Substitutions in a nanobody modelled against FliT

The target is the flagellar protein FliT from Dyella, and the binder is a nanobody (VHH). Every structure and every effect on binding described here comes from computation, not measurement.

Target sequence: MSRPAHPNLQQALQLTVEMLEAADGGNWERVSQLDAQRHRLLHSWKPQGANAQDRAAIDAMQTHNQSLMAHAEAARNLVQRQLDQHQYNHRALRTYISSSALG

Starting nanobody: QVQLQESGGGLVQAGDSLRLSCAASGRTLSVLTMGWFRQAPGKEREFVAGISLVFGTTHYADFVKGRFTISRDNVKNTVYLQMNSLKPEDTAVYYCAALKKLPEEFYESDMNYWGQGTQVTVSS

Computed backbone of the complex, before any changes:
């Protein structure tokens, strides 16, 4: 039986699940805080001699990251659509004001 | 959310074997651990067996004594409990449970999701 995955990888995996939960709730500040913690754990881990358990943790986190990126992209697109609507509304208001002043 | 659906319960004779299944569906990426608890009439729900879905590490209650084996099929998002050498004492409702953490010990109050349970009755 191979040794357990490195403690940093196990903890990083649990942080990644917390990030998924926070992203589902739209709490991107929480996602960012959790990611900073995860980054420190992963940065301090040395990949030399990684075993199958280490790789299983990494593979699981990569799958979780793909889901997180999809959530982030969806959130970014929503904000961009809202910003585009704001710019459109602002242009429409300026046009209305200008037309009234010319009249 | 995550839904858990148990199957495989029934009435058997002492000494028989039975295999329980629990299929997980929904947002299963957040589930790191699955397992089985049981509740006999008039008793508290107690841990039976658990397995890490990422690592395959298994955990068993002392009363199992090698008679039960937990396993997983991650492609199907399903865990199994193979129960051998069944005794009347094993009569209970068996509940599937899932957890978003990697625990060292399994407490009923820590579980995030529960199935509805499947009855196992072992007659003498």
């Amino acid at each position: 039986m191979s040794r357990p995955a490195h403690p940093n990888l196990q903890q990083a995996l649990q942080l990644t699940v917390e990030m998924l939960e926070a992203a589902d709730g739209g709490n991107w500040e929480r996602v960012s805080q959790l990611d900073a913690q995860r980054h420190r754990l992963l940065h301090s881990w040395k990949p030399q001699g990684a075993n199958a358990q280490d790789r299983a943790a990494i593979d699981a986190m990569q799958t979780h990251n793909q889901s997180l990126m999809a959530h982030a992209e969806a959130a970014r697109n929503l904000v961009q659509r809202q910003l585009d609507q704001h710019q459109y509304n602002h242009r429409a208001l300026r046009t209305y004001i200008s037309s009234s002043a010319l009249g | 959310q995550v839904q858990l659906q148990e199957s495989g319960g029934g009435l058997v004779q002492a000494g028989d074997s039975l295999r329980l299944s629990c299929a997980a569906s929904g947002r299963t990426l957040s589930v790191l651990t699955m397992g089985w608890f049981r509740q006999a009439p008039g008793k508290e729900r107690e841990f039976v067996a658990g397995i890490s879905l990422v690592f395959g590490t298994t955990h068993y209650a002392d009363f199992v004594k090698g008679r039960f084996t937990i396993s997983r099929d991650n492609v199907k998002n399903t865990v199994y409990l193979q129960m051998n050498s069944l005794k009347p004492e094993d009569t209970a409702v068996y509940y599937c449970a899932a957890l978003k953490k990697l625990p060292e010990e399994f407490y009923e109050s820590d579980m995030n999701y529960w199935g509805q349970g499947t009855q196992v009755t072992v007659s003498s």

Residues are numbered sequentially along each chain, not by an antibody scheme. The starting design sets all three CDRs against a mostly helical surface. In CDR1, R27 forms a salt bridge with target D24, L29 rests on target H64 and makes a backbone hydrogen bond to it, and L32 lies against target L13, Q14 and V17. In CDR2, V54 meets target L13, A56 and A60, while F55 spreads over target A5, Q10, L13, Q53 and A57. In CDR3, K100 pairs with target E21, and L102 lies along target Q10 and Q14. Each mutant is built from the running best and compared with it.

The first mutant is S30->H, in CDR1, and its predicted affinity is higher. Serine only grazes target V17 and E21. Histidine sits against target L20 and E21 and makes a hydrogen bond to target D24, so the larger side chain probably helps by reaching surface that serine leaves uncovered. H30 is carried forward in the running best.

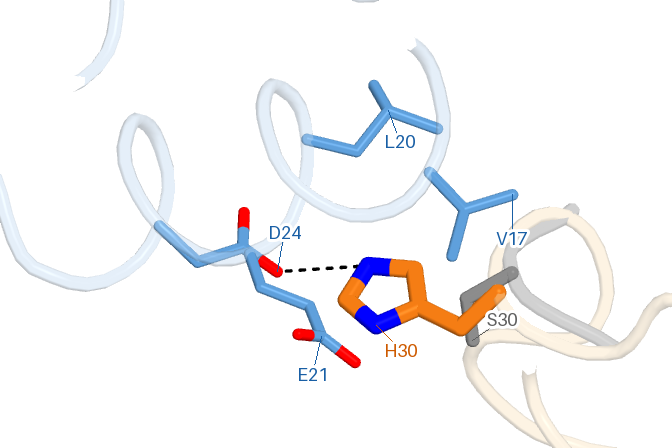
S30->H beside target V17, L20, E21 and D24, with the old side chain in gray, the new one in orange and the target's residues in blue. Each close-up shows one of several predicted models, with close polar atoms joined by dashes; some don't hold up in repeat predictions, and the text doesn't count them.

With R27->L, also in CDR1, predicted affinity is much lower. Arginine forms a salt bridge with target D24, which the shorter, uncharged leucine cannot do. The mutant has no reliably modelled binding position, so its contacts cannot be read, but the missing charge pair is a likely cause. R27 stays.

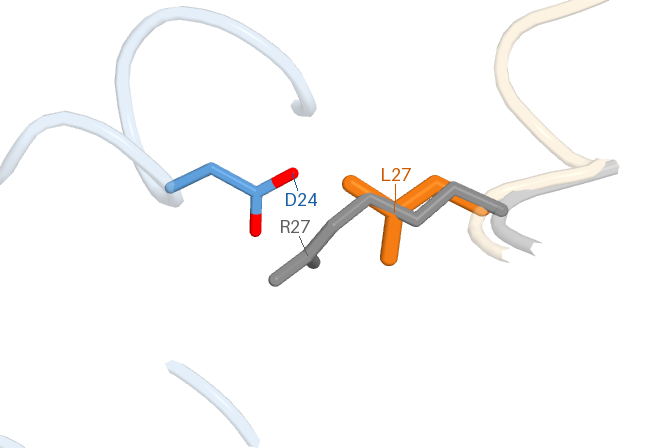
R27->L, shown with target D24.

L32->Y, further along CDR1, gives a far lower predicted affinity. Leucine fits against target L13, Q14 and V17, a largely nonpolar patch on one helix. The tyrosine mutant cannot be placed on the target with confidence. A long, rigid ring with a hydroxyl at its tip may simply not fit the space that leucine fills, and the substitution is dropped.

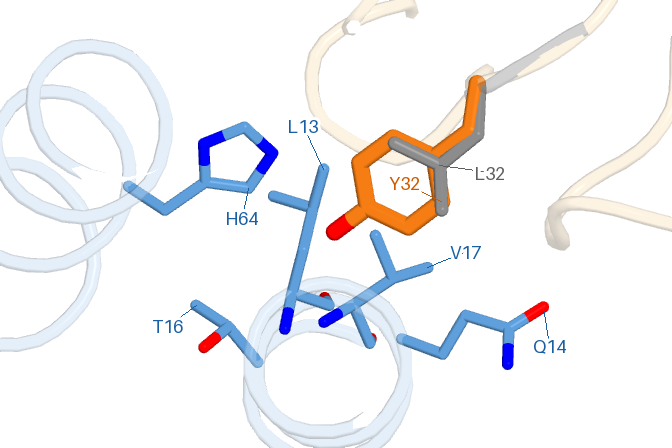
L32->Y laid onto the earlier design's pose, with target L13, Q14, T16, V17 and H64.

In CDR3, K100->H lowers predicted affinity sharply. Lysine lies along target E21 and forms a salt bridge with it. Histidine is shorter and mostly uncharged at neutral pH, so it is probably a poor partner for that carboxylate, although the modelled complex is too uncertain to show this. The running best keeps K100.

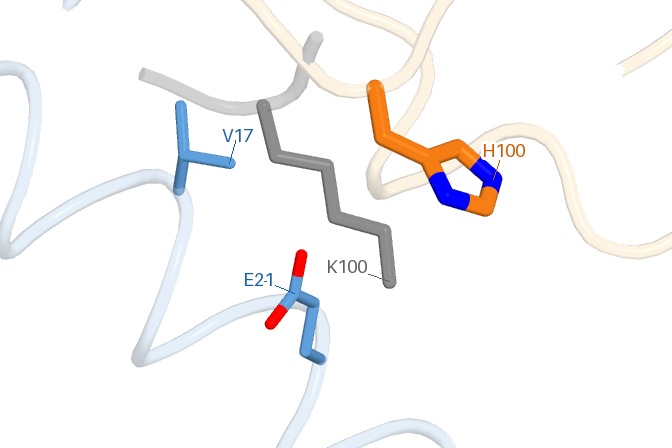
K100->H with target V17 and E21.

Back in CDR1, the mutant H30->N has lower predicted affinity. Histidine sits firmly against target L20 and E21 and hydrogen bonds to target D24, whereas asparagine only brushes these residues and target V17. Its small, polar amide apparently covers too little of this surface, and the hydrogen bond is lost as well. H30 remains in place.

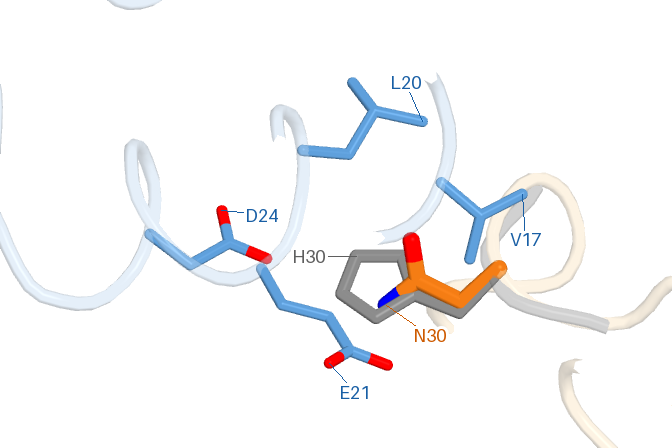
H30->N near target V17, L20, E21 and D24.

Predicted affinity is much lower for L32->Q. No dependable arrangement of the complex emerges to compare with leucine's contacts to target L13, Q14 and V17. Glutamine is close to leucine in size, but burying its amide against L13 and V17 would cost hydrogen bonds to water. Together with the tyrosine mutant, this suggests that both shape and polarity matter here. L32 is retained.

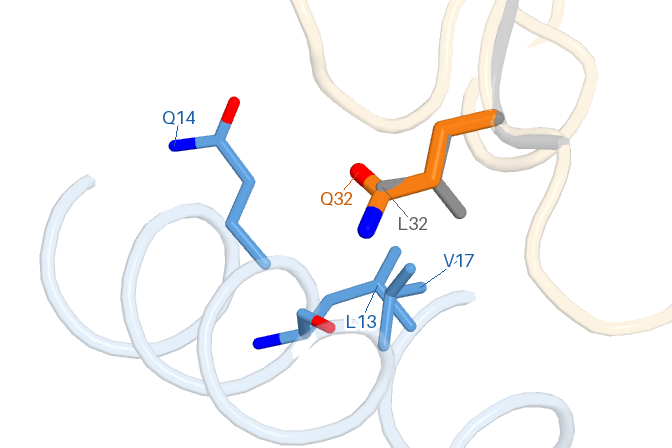
L32->Q overlaid on the earlier design's pose, with target L13, Q14 and V17.

The CDR3 substitution K101->L brings a large drop in predicted affinity. Lysine makes only glancing contact with target Q14, and the leucine mutant has no trustworthy placement, so the contacts do not explain the result. An effect on the loop's shape or charge is possible but is not shown. K101 is kept.

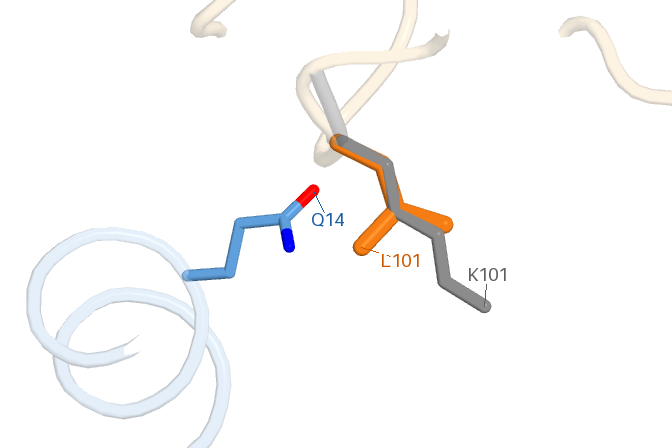
K101->L superposed on the earlier design's pose, with target Q14.

One position along, L102->Q gives lower predicted affinity. Leucine lies against target Q10 and Q14 and makes a backbone hydrogen bond to Q14, while glutamine keeps only a faint touch on Q14. Binder K100 gains a backbone hydrogen bond to Q14, but binder L32 loses contact with that residue, and binder F55 loses both its contact with target Q10 and its backbone hydrogen bond to target Q53. L102 therefore seems to help seat the other loops, and it stays.

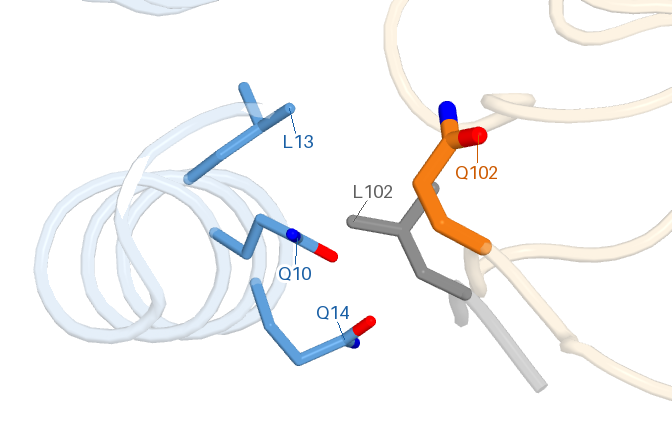
L102->Q with target Q10, L13 and Q14.

For F55->D, in CDR2, predicted affinity is far lower. The phenylalanine ring covers target A5, Q10, L13, Q53 and A57, and its backbone hydrogen bonds to Q53. Aspartate keeps contact with Q53 and makes a hydrogen bond to the backbone of A5, but leaves the rest.

The surrounding contacts shift too. Binder V54 trades target A60 for A57, binder K100 gains target V17, and binder K101 settles against target Q14 as binder L102 loses that packing. These gains apparently cannot make up for replacing a broad hydrophobic ring with a small charged group. F55 is retained.

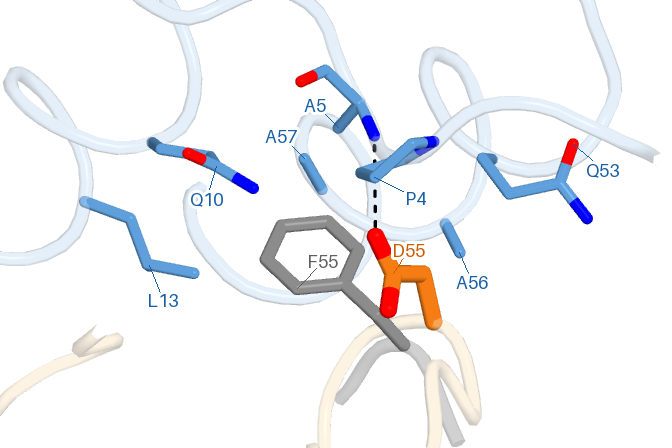
F55->D among target P4, A5, Q10, L13, Q53, A56 and A57.

L102->N lowers predicted affinity. In place of leucine's packing with target Q10 and Q14 and its backbone hydrogen bond, asparagine just skims target L13 and Q14. Again binder L32 loses target Q14, and binder F55 loses target Q10 and its backbone hydrogen bond to target Q53. Asparagine branches at the same atom as leucine, so a similar outline seems insufficient when the end is polar. The running best is unchanged.

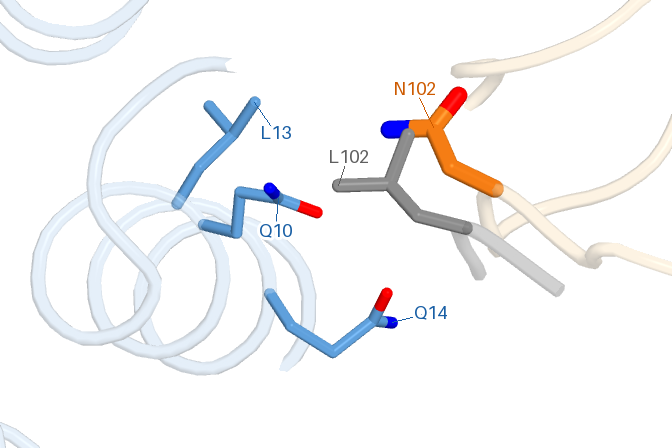
L102->N beside target Q10, L13 and Q14.

The mutant L102->E also has lower predicted affinity. Glutamate only grazes target Q14, giving up leucine's contact with target Q10 and the backbone hydrogen bond. Binder L32 again parts from Q14, and binder F55 from Q10. Because the neutral amides behave similarly, the loss of leucine's packing is a likelier cause than the added charge. This substitution is not kept.

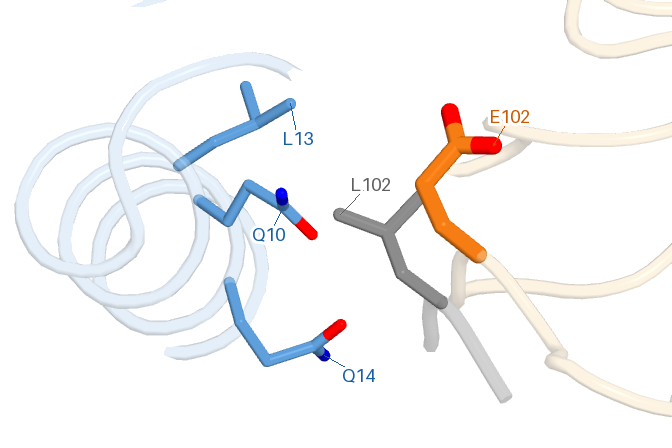
L102->E with target Q10, L13 and Q14.

With L32->A, predicted affinity falls a long way, and the nanobody's position on the target becomes uncertain. Alanine is nonpolar, but a lone methyl group probably cannot span target L13, Q14 and V17 as leucine does. Larger, more polar and smaller replacements all fare badly, which points to a need for a hydrophobic side chain of about leucine's size. L32 stays.

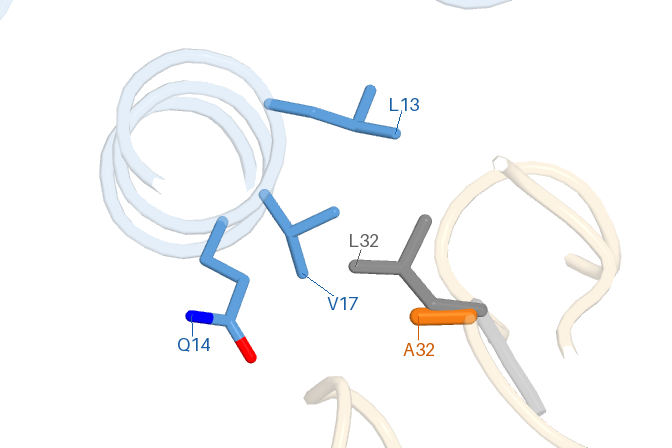
L32->A laid onto the earlier design's pose, with target L13, Q14 and V17.

R27->V gives much lower predicted affinity. Arginine's salt bridge with target D24 disappears, and valine finds no lasting contact with the target. Binder H30 also loses its hydrogen bond to D24. As with leucine at this position, the likely problem is that a short hydrocarbon has neither the reach nor the charge to engage the aspartate. R27 is kept.

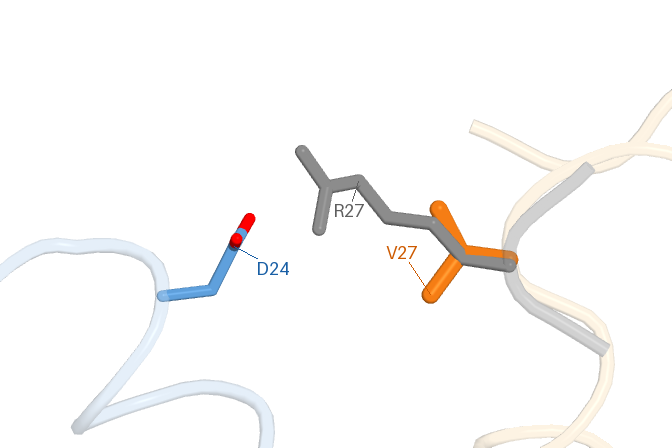
R27->V, shown with target D24.

Predicted affinity is lower with L102->V. Valine makes only light contact with target Q14, without leucine's hold on target Q10 or the backbone hydrogen bond, and binder L32 loses Q14 too. Being hydrophobic is thus apparently not enough. Taken together, the mutants at this position suggest that leucine's length and its nonpolar tip both count, and L102 remains.

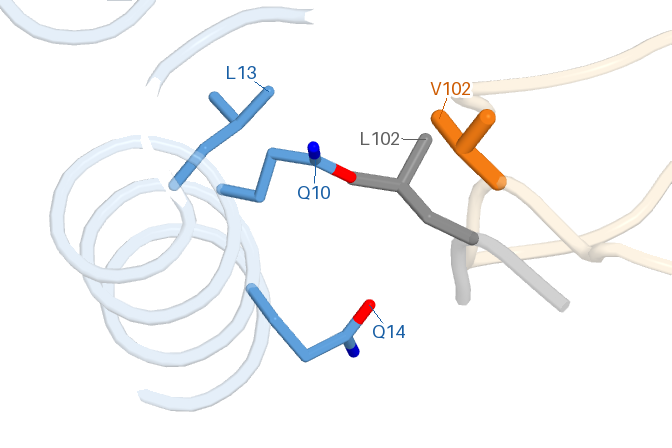
L102->V near target Q10, L13 and Q14.

In CDR1, H30->L raises predicted affinity. Leucine gives up histidine's hydrogen bond to target D24, keeps the contacts with target L20 and E21, and adds target V17. Nearby, binder R27 and L29 both come to rest against L20, and R27 gains a hydrogen bond to target S67.

Serine and asparagine only skim this surface, histidine covers part of it, and leucine covers both V17 and L20. That pattern suggests that hydrophobic packing is worth more here than the hydrogen bond. L30 is carried forward in the new running best.

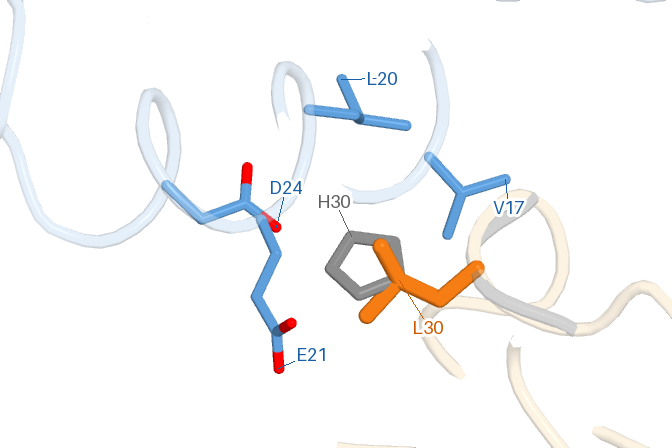
H30->L with target V17, L20, E21 and D24.

The CDR2 mutant S52->N has lower predicted affinity. Neither serine nor asparagine makes a persistent contact with the target, so the effect is probably indirect. Binder F55 gains target A56 but loses target L13 and its backbone hydrogen bond to target Q53. The bulkier side chain may alter how the loop presents F55, and S52 is retained.

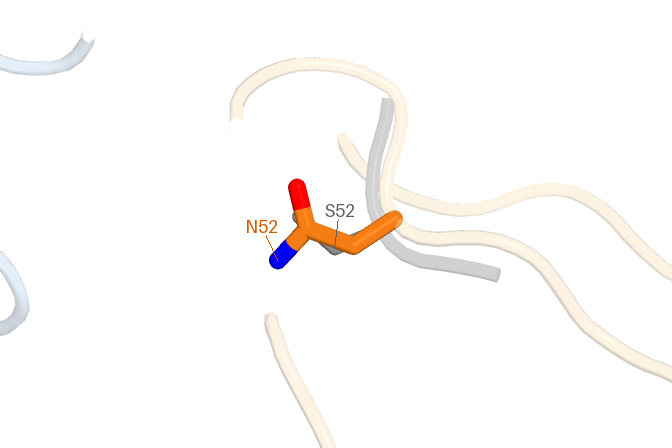
S52->N, with no target residue close enough to be drawn.

The best design overall differs from the start only by S30->L, reached by way of histidine. Its predicted affinity is far higher than that of the starting design, and its interface is modelled with moderate confidence.

Final nanobody: QVQLQESGGGLVQAGDSLRLSCAASGRTLLVLTMGWFRQAPGKEREFVAGISLVFGTTHYADFVKGRFTISRDNVKNTVYLQMNSLKPEDTAVYYCAALKKLPEEFYESDMNYWGQGTQVTVSS

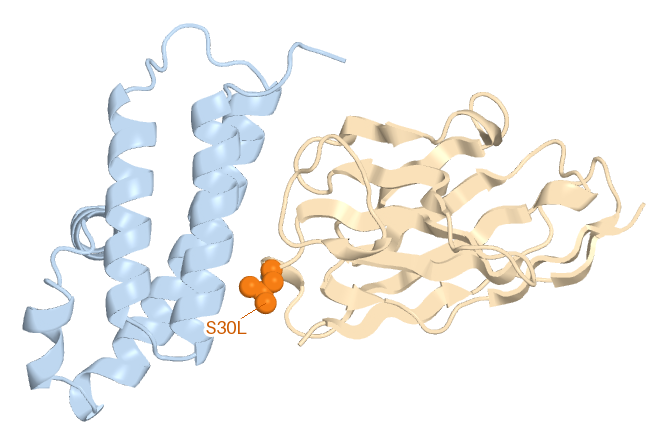
The whole final complex, with the target in pale blue, the binder in pale orange and the side chain that differs from the start as orange spheres.

On this target, the predictions favor hydrophobic coverage of the helix face formed by L13, V17 and L20. In the binder, that means leucine at 30 against target V17, L20 and E21, leucine at 32 against target L13, Q14 and V17, and a broad nonpolar ring at 55 reaching from target A5 and L13 to Q53 and A57. Leucine at 102 adds contact with target Q10 and Q14 and appears to support its neighbors. Binder L29, against target L20 and H64, and binder V54, against target L13, A56 and A60, extend the interface, though neither is varied here.

Beside this patch, the predictions favor long, positively charged side chains facing the target's acids. Binder K100 pairs with target E21, and binder R27 pairs with target D24 while also hydrogen bonding to target S67 and H71 in the final model. They disfavor removing either charge, putting a small polar residue at 30, changing the size or polarity of L32, placing aspartate at 55, or making 102 shorter or polar. They also favor leaving binder S52 and K101 as they are, since the substitution tried at each lowers predicted affinity even though these residues have little or no contact with the target.